# Shaping a nanobody against a sigma-70 region 4 protein

The target was an RNA polymerase sigma factor 70 region 4 type 2 domain-containing protein from Mycoplasmatota.

Target sequence: MKDKKDIETVDYYVNLFEQYHNFLTQNQKQVFQLYFYEDLSYSEIAEVLATSRTAAYDTLKKCLNKLEKIASKM

Starting nanobody (VHH), numbered sequentially: QVQLQESGGGLVQAGGSLRLSCAVSGITFSLAMLYWYRQAPGKQRELVAIITTFGYTPYADSAKGRFTISRDNTKNTVYLQMDNLKPEDTAVYYCNARSLSDDYWGQGTQVTVSS

Backbone model:
Amino acid sequence: MKDKKDIETVDYYVNLFEQYHNFLTQNQKQVFQLYFYEDLSYSEIAEVLATSRTAAYDTLKKCLNKLEKIASKM
Amino acid sequence: QVQLQESGGGLVQAGGSLRLSCAVSGITFSLAMLYWYRQAPGKQRELVAIITTFGYTPYADSAKGRFTISRDNTKNTVYLQMDNLKPEDTAVYYCNARSLSDDYWGQGTQVTVSS
């Protein structure tokens, strides 16, 4: 998983999100939007959602892996 | 119905500056992700800058420190301020708006940087 918010990473995952967000949990959608659209750090996401930095990171990782898995199917 | 109109391109000397504008109509601009792309002759179109709905502005490495994307939701306009221009910045520059399931492109504006 890419951890940097460089322009190619943002473009790639935002396009997947636009196509496949209906397959994500509500929590995954929230973490994705805070991370990519609002540019929050994991610590800031944790504060907003009343959770830990590790939980925010894990939720985003699972979200991005799910988007990748869906996109790879033919 | 949806229109993206780029302007502000032209011929400029190396080291100079240009400000590109893209006026957008026919969509809810405040909910759109806005993009600037460019395409030099014989090259693939490349992404230059993004501005998210909340103001996050990632840049391509070639643009960092020299280009600034911004948006004015009251004028439905996205901008690209380009400073310290180099001949390798010569390209047609396109704005792109994405909103949920839709993807809209402008016609492009030519930027030519002479040495």

All structures and binding effects here were predicted by computation, and experiments might show something different.

## The CDR2 and CDR3 loops

The first candidate, F54→L + R98→H, left predicted binding essentially unchanged. In CDR2, leucine lay against the target's Y37 and E38 just as phenylalanine had, suggesting that the ring was dispensable. In CDR3, position 98 exchanged a salt bridge to target D11 for a hydrogen bond to target N15. The starting nanobody remained the baseline, the best design so far and the parent of the next candidate.

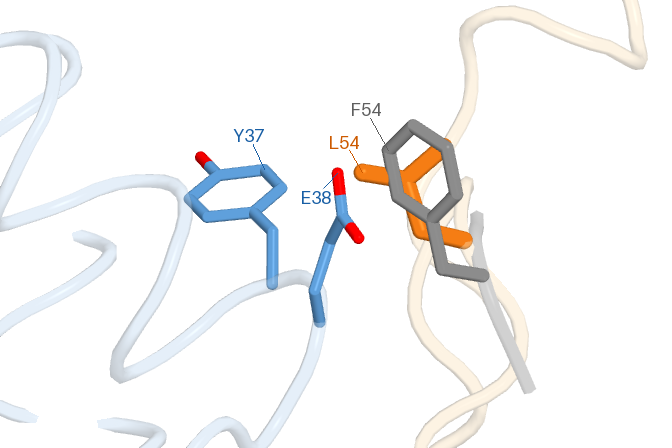
F54→L beside target Y37 and E38, with the old side chain gray, the new one orange and target residues blue. Here and below, any dashes link polar atoms that lie close in one sampled model; only those that persist from model to model count as bonds in the text.

With F54→G + Y56→D + L100→R, predicted binding was reduced. The binder's F54 had rested on target Y37 and E38, while its Y56 had touched target K5 and D39 and hydrogen-bonded to the K5 backbone. The candidate could not be placed reliably, so its contacts were unknown. Removing two rings and bringing a carboxylate toward acidic target residues may both have hurt.

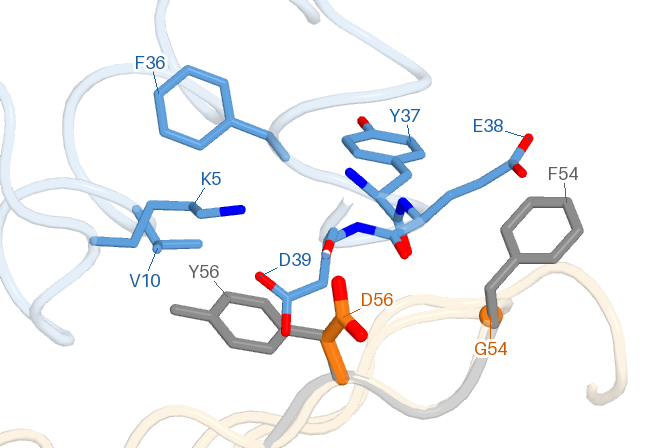
Y56→D and F54→G overlaid on the baseline pose, near target K5, Y37, E38 and D39.

Y59→R + L100→S also reduced predicted binding. The binder's Y59, in CDR2, had only grazed target I7, and its L100, in CDR3, had only grazed target E18. No dependable pose emerged, and such faint original contacts did not explain the loss.

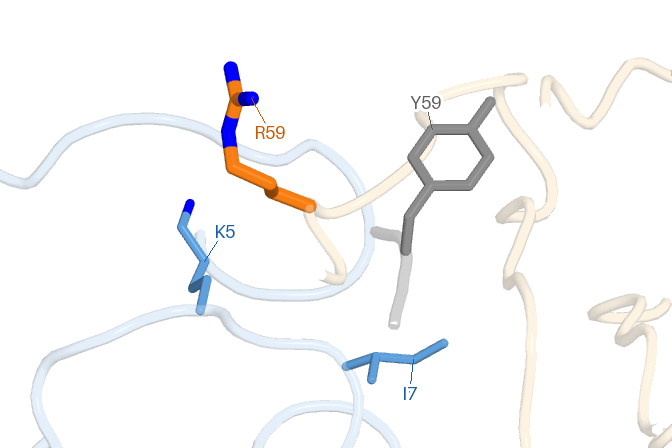
Y59→R overlaid on the baseline pose, with target K5 and I7.

Next came F54→V + Y56→I, which reduced predicted binding. Both aromatic side chains gave way to smaller ones that branch close to the backbone. These may have fitted less well against target K5 and the stretch from Y37 to D39, although the candidate's position was too uncertain to tell.

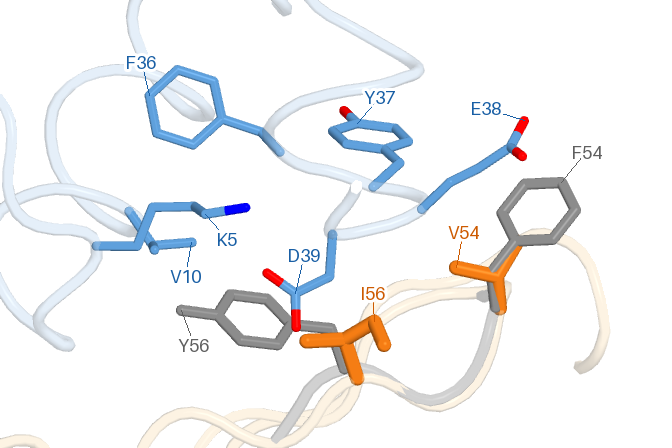
Y56→I and F54→V superimposed on the baseline pose, near target K5, Y37, E38 and D39.

Predicted binding was about the same after Y56→L + S99→V, so the baseline stood. Leucine gave up the tyrosine's contacts with target K5 and D39 and settled against target F36 and Y37, natural partners for a nonpolar side chain. The binder's Y35 gained a hydrogen bond to target N15, while position 99 made no lasting contact in either form. The gains and losses may have offset each other.

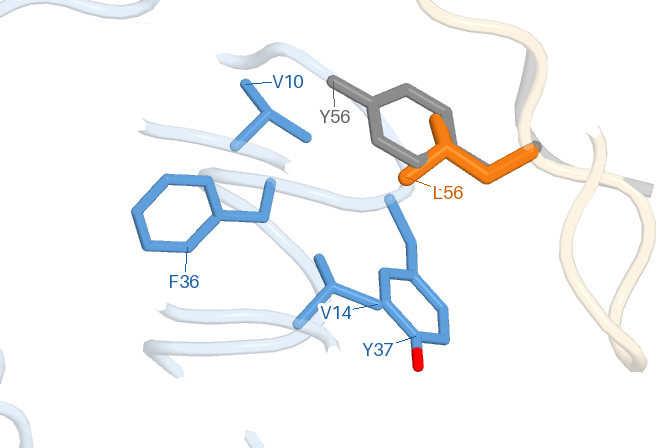
Y56→L among target V10, V14, F36 and Y37, with the old binder overlaid on the new pose.

F54→Y + Y56→N left predicted binding roughly unchanged and was not kept. Tyrosine at 54 preserved the packing against target Y37 and E38. Asparagine at 56 lost target K5 but hydrogen-bonded to the backbone of target F36, formed a main-chain hydrogen bond with Y37, and touched Y37 and D39. A small polar residue could thus be accommodated here, apparently by finding backbone partners.

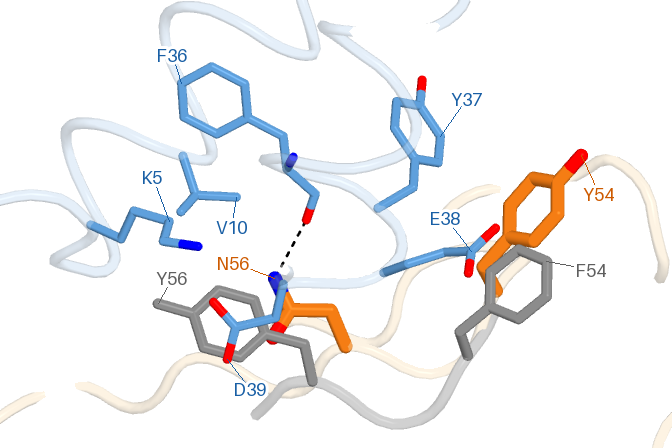
Y56→N and F54→Y with target K5, F36, Y37, E38 and D39.

The pair Y56→K + S101→Y reduced predicted binding. Flexible, charged lysine replaced the ring that had leaned on target K5, itself positively charged. In CDR3, a bulky tyrosine replaced a serine that had just brushed target E18. Repulsion or crowding could have been responsible, but there was no trustworthy pose in which to check.

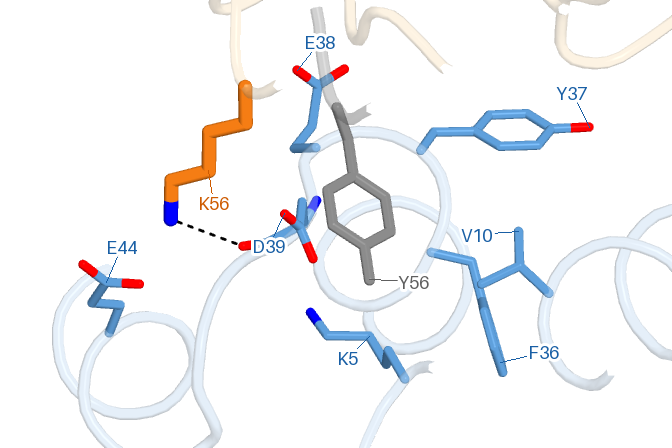
Y56→K with target residues including K5, E38, D39 and E44.

Predicted binding fell with T52→D + Y56→A + L100→S. The binder's T52 had hydrogen-bonded to the backbone of target Y37, and aspartate offered a negative charge in place of that hydroxyl. Alanine removed most of the side chain that had met target K5 and D39. Either could have loosened CDR2, but the pose was unresolved and the CDR3 replacement might also have contributed.

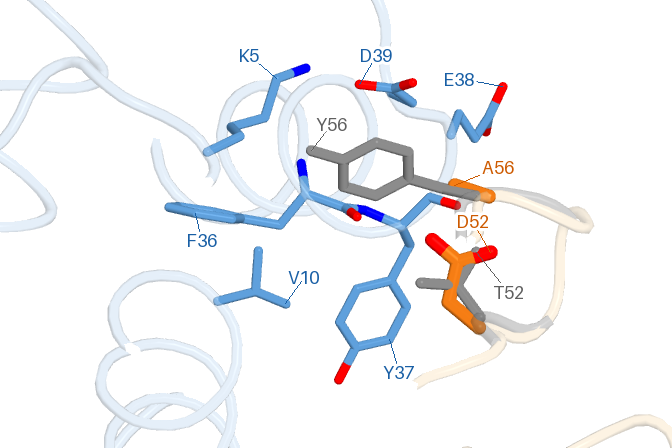
Y56→A and T52→D overlaid on the baseline pose, near target K5, Y37, E38 and D39.

F54→M + Y59→I improved predicted binding, and this candidate became the baseline. Methionine met the same target residues as phenylalanine, Y37 and E38, and isoleucine at 59 stayed at the fringe of target I7. A flexible methionine may have followed the surface more closely, but the unchanged partners did not explain the gain or reveal which replacement mattered.

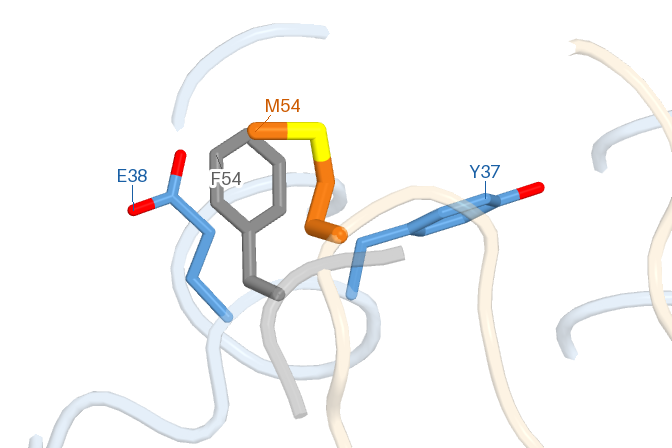
F54→M against target Y37 and E38.

## The target helix around D11

Y35→R + L100→G improved predicted binding and was carried forward. In CDR1, the tyrosine's hydrogen bond to target D11 became a salt bridge, pairing arginine's positive charge with the carboxylate. Glycine at 100 only skimmed target N15 and Q19.

The nanobody also shifted on the target. Its T52 left the backbone of target Y37 and, along with its T53, hydrogen-bonded to target E18, while its M33 lost contact with target V14 and Y37. Two acidic residues on one helix now had well-matched partners, a plausible source of the gain, although neither replacement was tested alone.

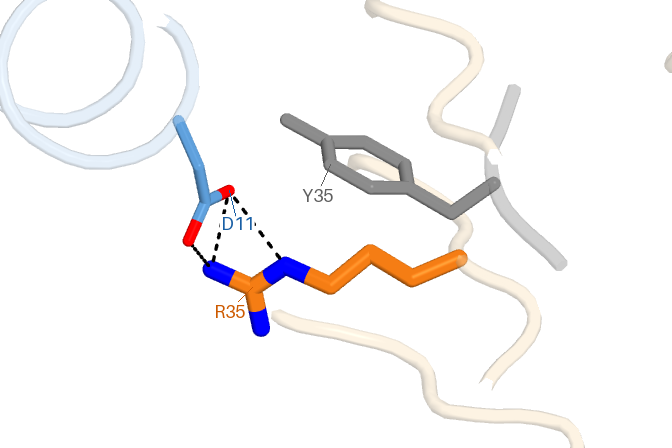
Y35→R beside target D11.

With I50→R + T52→Y, predicted binding was greatly reduced. In CDR2, I50 had lain against target I7 and D11, and T52 had sat against target V14 and E18 while hydrogen-bonding to the latter. No reliable pose was found for the candidate. Both new side chains were much larger and probably lacked room so close to the helix, whatever attraction arginine might have had for D11.

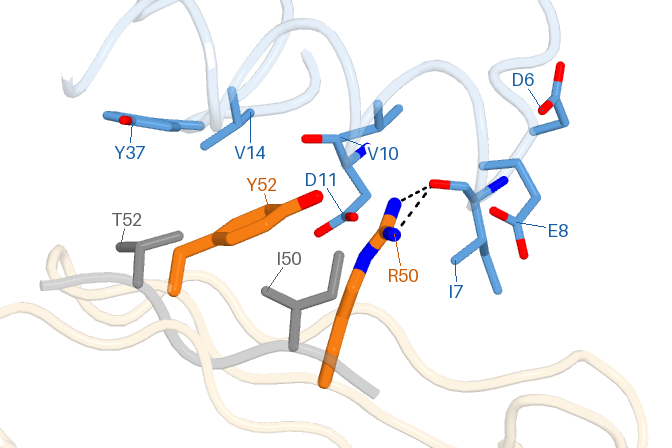
T52→Y and I50→R with target I7, V10, D11, V14 and Y37.

## The surface around target V14 and E18

Predicted binding improved with T52→S + Y56→L, giving a new baseline. Serine, which lacks threonine's methyl group, kept the hydrogen bond to target E18 without pressing against V14 and E18. Leucine at 56 reached target V14 as well as Y37, the tyrosine's only partner in the shifted pose. The binder's M54 gained a backbone hydrogen bond to target E18 and a contact with H21.

The smaller residue at 52 may have let the loop close around E18. Y56→L had earlier been part of a neutral candidate, so any benefit from it seemed to depend on the pose or the accompanying replacements.

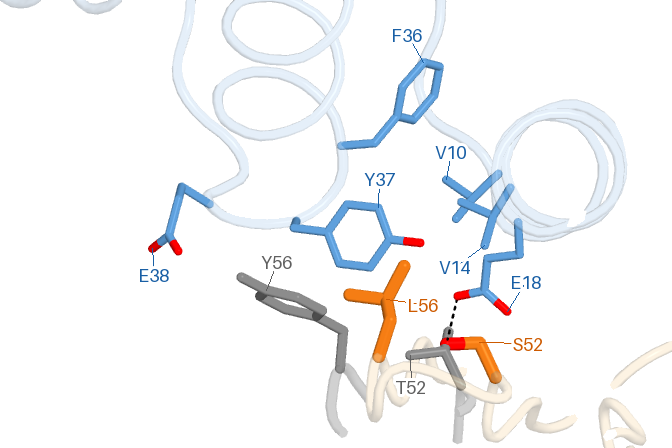
Y56→L and T52→S with target V10, V14, E18, F36 and Y37.

M33→Q + D103→Q reduced predicted binding. In CDR1, glutamine retained methionine's contact with target N15 and added a hydrogen bond to target E18. Position 103, in CDR3, had no persistent contact before or after. The contacts did not account for the loss, and an extra hydrogen bond was evidently no guarantee of improvement.

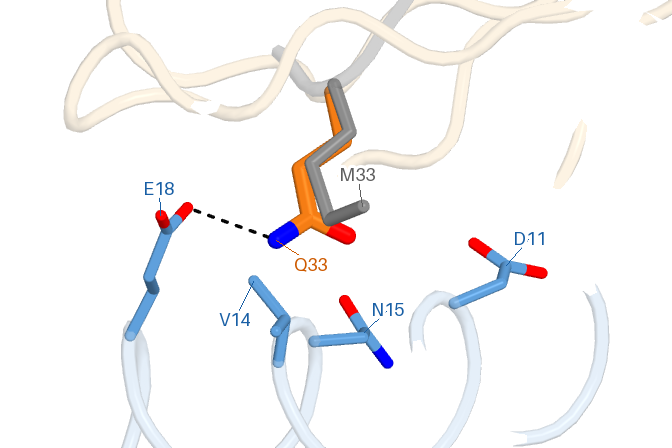
M33→Q beside target D11, V14, N15 and E18.

The candidate T53→F + G100→Y lowered predicted binding. Threonine at 53 had held target E18 through both its backbone and its hydroxyl. Phenylalanine kept the backbone bond but put a nonpolar ring against the carboxylate, probably a poor exchange. Tyrosine at 100 scarcely reached target Q19, and the binder's M54 lost its contact with target H21.

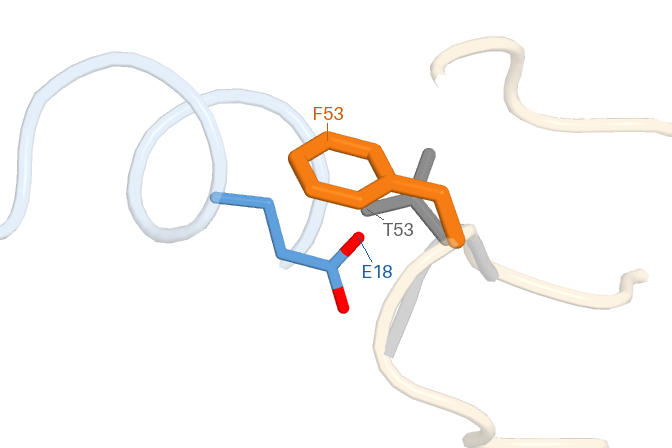
T53→F next to target E18.

M33→Q + P58→A + S99→L improved predicted binding, and all three replacements entered the baseline. Glutamine again touched target N15 and hydrogen-bonded to E18. In CDR2, alanine at 58 kept target I7 but released V10, which was taken up by the binder's I50 and L56. L56 also reached target F36, M54 lost target H21, and position 99 still had no stable partner.

Because M33→Q had appeared in both a loss and a gain, it could not simply be credited. Removing the proline may have let neighboring nonpolar side chains settle onto the target, but that effect was not isolated.

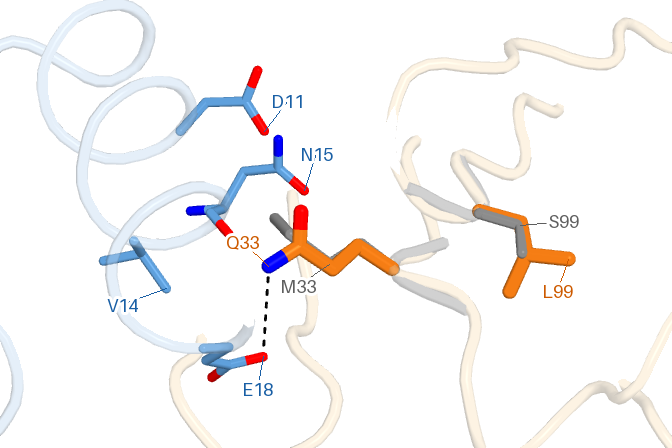
M33→Q and S99→L, with target D11, V14, N15 and E18.

## The helix face and its margins

Predicted binding dropped sharply with R35→Q + S52→R + I59→V. Neutral glutamine could not reproduce the salt bridge to target D11, and a long arginine replaced the compact serine bonded to target E18. Position 59 had been only marginally in touch with target I7. Without a credible pose, lost charge pairing and crowding were likely explanations but remained inferences.

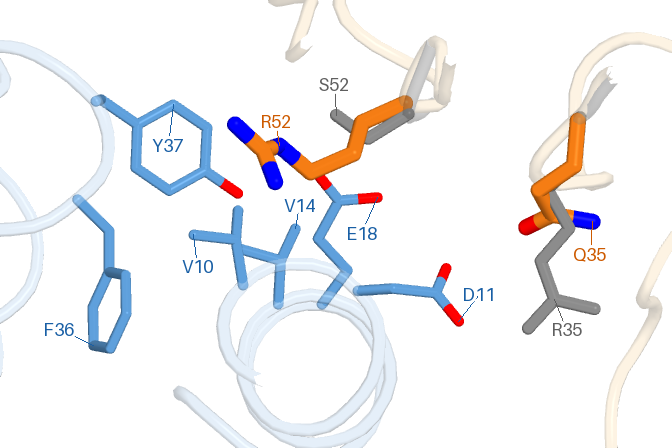
S52→R and R35→Q superimposed on the baseline pose, near target D11, V14 and E18.

I59→P + G100→E reduced predicted binding. Both positions stayed peripheral, 59 near target I7 and 100 near target N15 and Q19, and the binder's Q33 even gained a hydrogen bond to N15. The contacts offered no clear cause. Proline might have strained the backbone, or glutamate might have been unwelcome near an acidic helix.

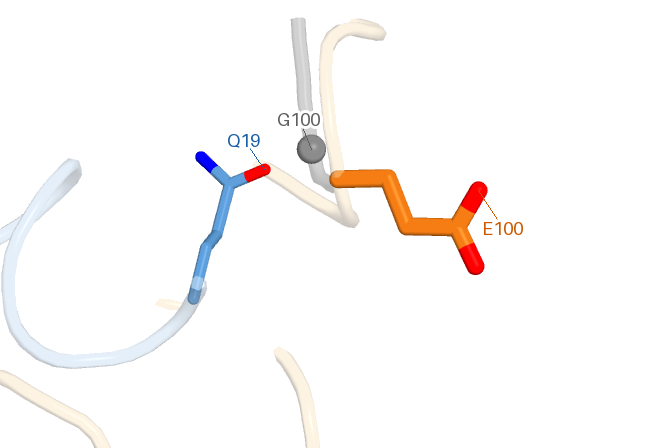
G100→E beside target Q19.

S52→T + A58→P, which restored two starting residues, greatly reduced predicted binding. Threonine again pressed on target V14 and E18 while keeping its hydrogen bond, and proline regained target V10. Meanwhile, the binder's I50 and L56 both lost V10, and its M54 lost the backbone bond to E18. Each restored residue touched more of the target, yet together they seemed to hold their neighbors away from it.

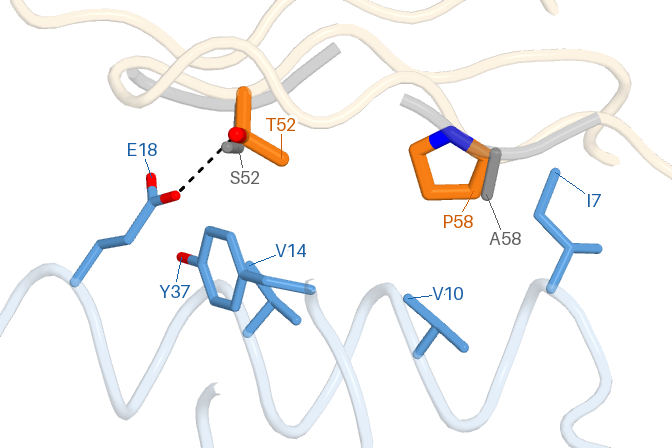
S52→T and A58→P with target I7, V10, V14, E18 and Y37.

After I50→D + L56→F, predicted binding was much reduced. Aspartate at 50 lost the nonpolar contacts with target I7 and V10 and placed a negative charge close to target D11. Phenylalanine at 56 kept leucine's target partners, V10, V14, F36 and Y37. The binder's Q33 switched its hydrogen bonding from target E18 to D11 and N15, and its M54 lost target Y37. The aspartate was the likelier culprit, although the larger ring could have contributed.

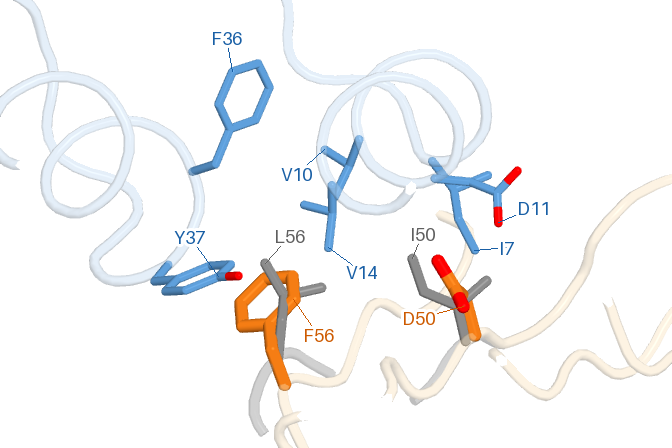
L56→F and I50→D among target I7, V10, D11, V14, F36 and Y37.

## The interface as a whole

The best design was the baseline established by M33→Q + P58→A + S99→L. In all, it carried M33→Q + Y35→R + T52→S + F54→M + Y56→L + P58→A + Y59→I + S99→L + L100→G. Its predicted binding was greatly improved over the start, and its interface was modelled with moderate confidence.

Final sequence: QVQLQESGGGLVQAGGSLRLSCAVSGITFSLAQLRWYRQAPGKQRELVAIISTMGLTAIADSAKGRFTISRDNTKNTVYLQMDNLKPEDTAVYYCNARLGSDDYWGQGTQVTVSS

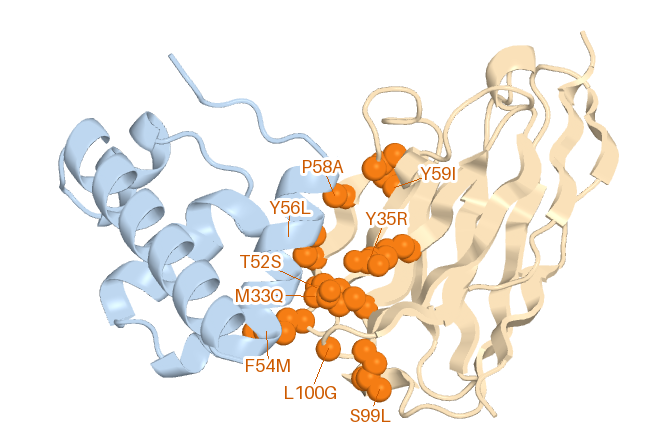
The final complex, with the target pale blue, the binder pale orange and side chains that differ from the start as orange spheres.

The predictions favored a binder that met the target's D11 and E18 in different ways. D11 paired with an arginine at binder position 35. E18 was surrounded by neutral hydrogen-bond donors from the binder: the side chains of Q33, S52 and T53, and the backbone at 53 and 54.

Beside these polar contacts, they favored nonpolar packing. The binder's L47, I50, A58 and A60 covered target I7, its L56 spanned target V10, V14, F36 and Y37, and its M54 lay against target F17, E18 and Y37. Small residues at 52 and 58, taken together, appeared to let the rest of CDR2 fit closely.

The predictions disfavored candidates with a charged residue at binder position 50, bulk at 52, a ring in place of the hydroxyl at 53, or glutamine in place of R35, though each was tested alongside other replacements. CDR3 positions 99 to 101 offered little direct contact, so the modelled interface argued for attending first to the fit of CDR1 and CDR2 against the helix.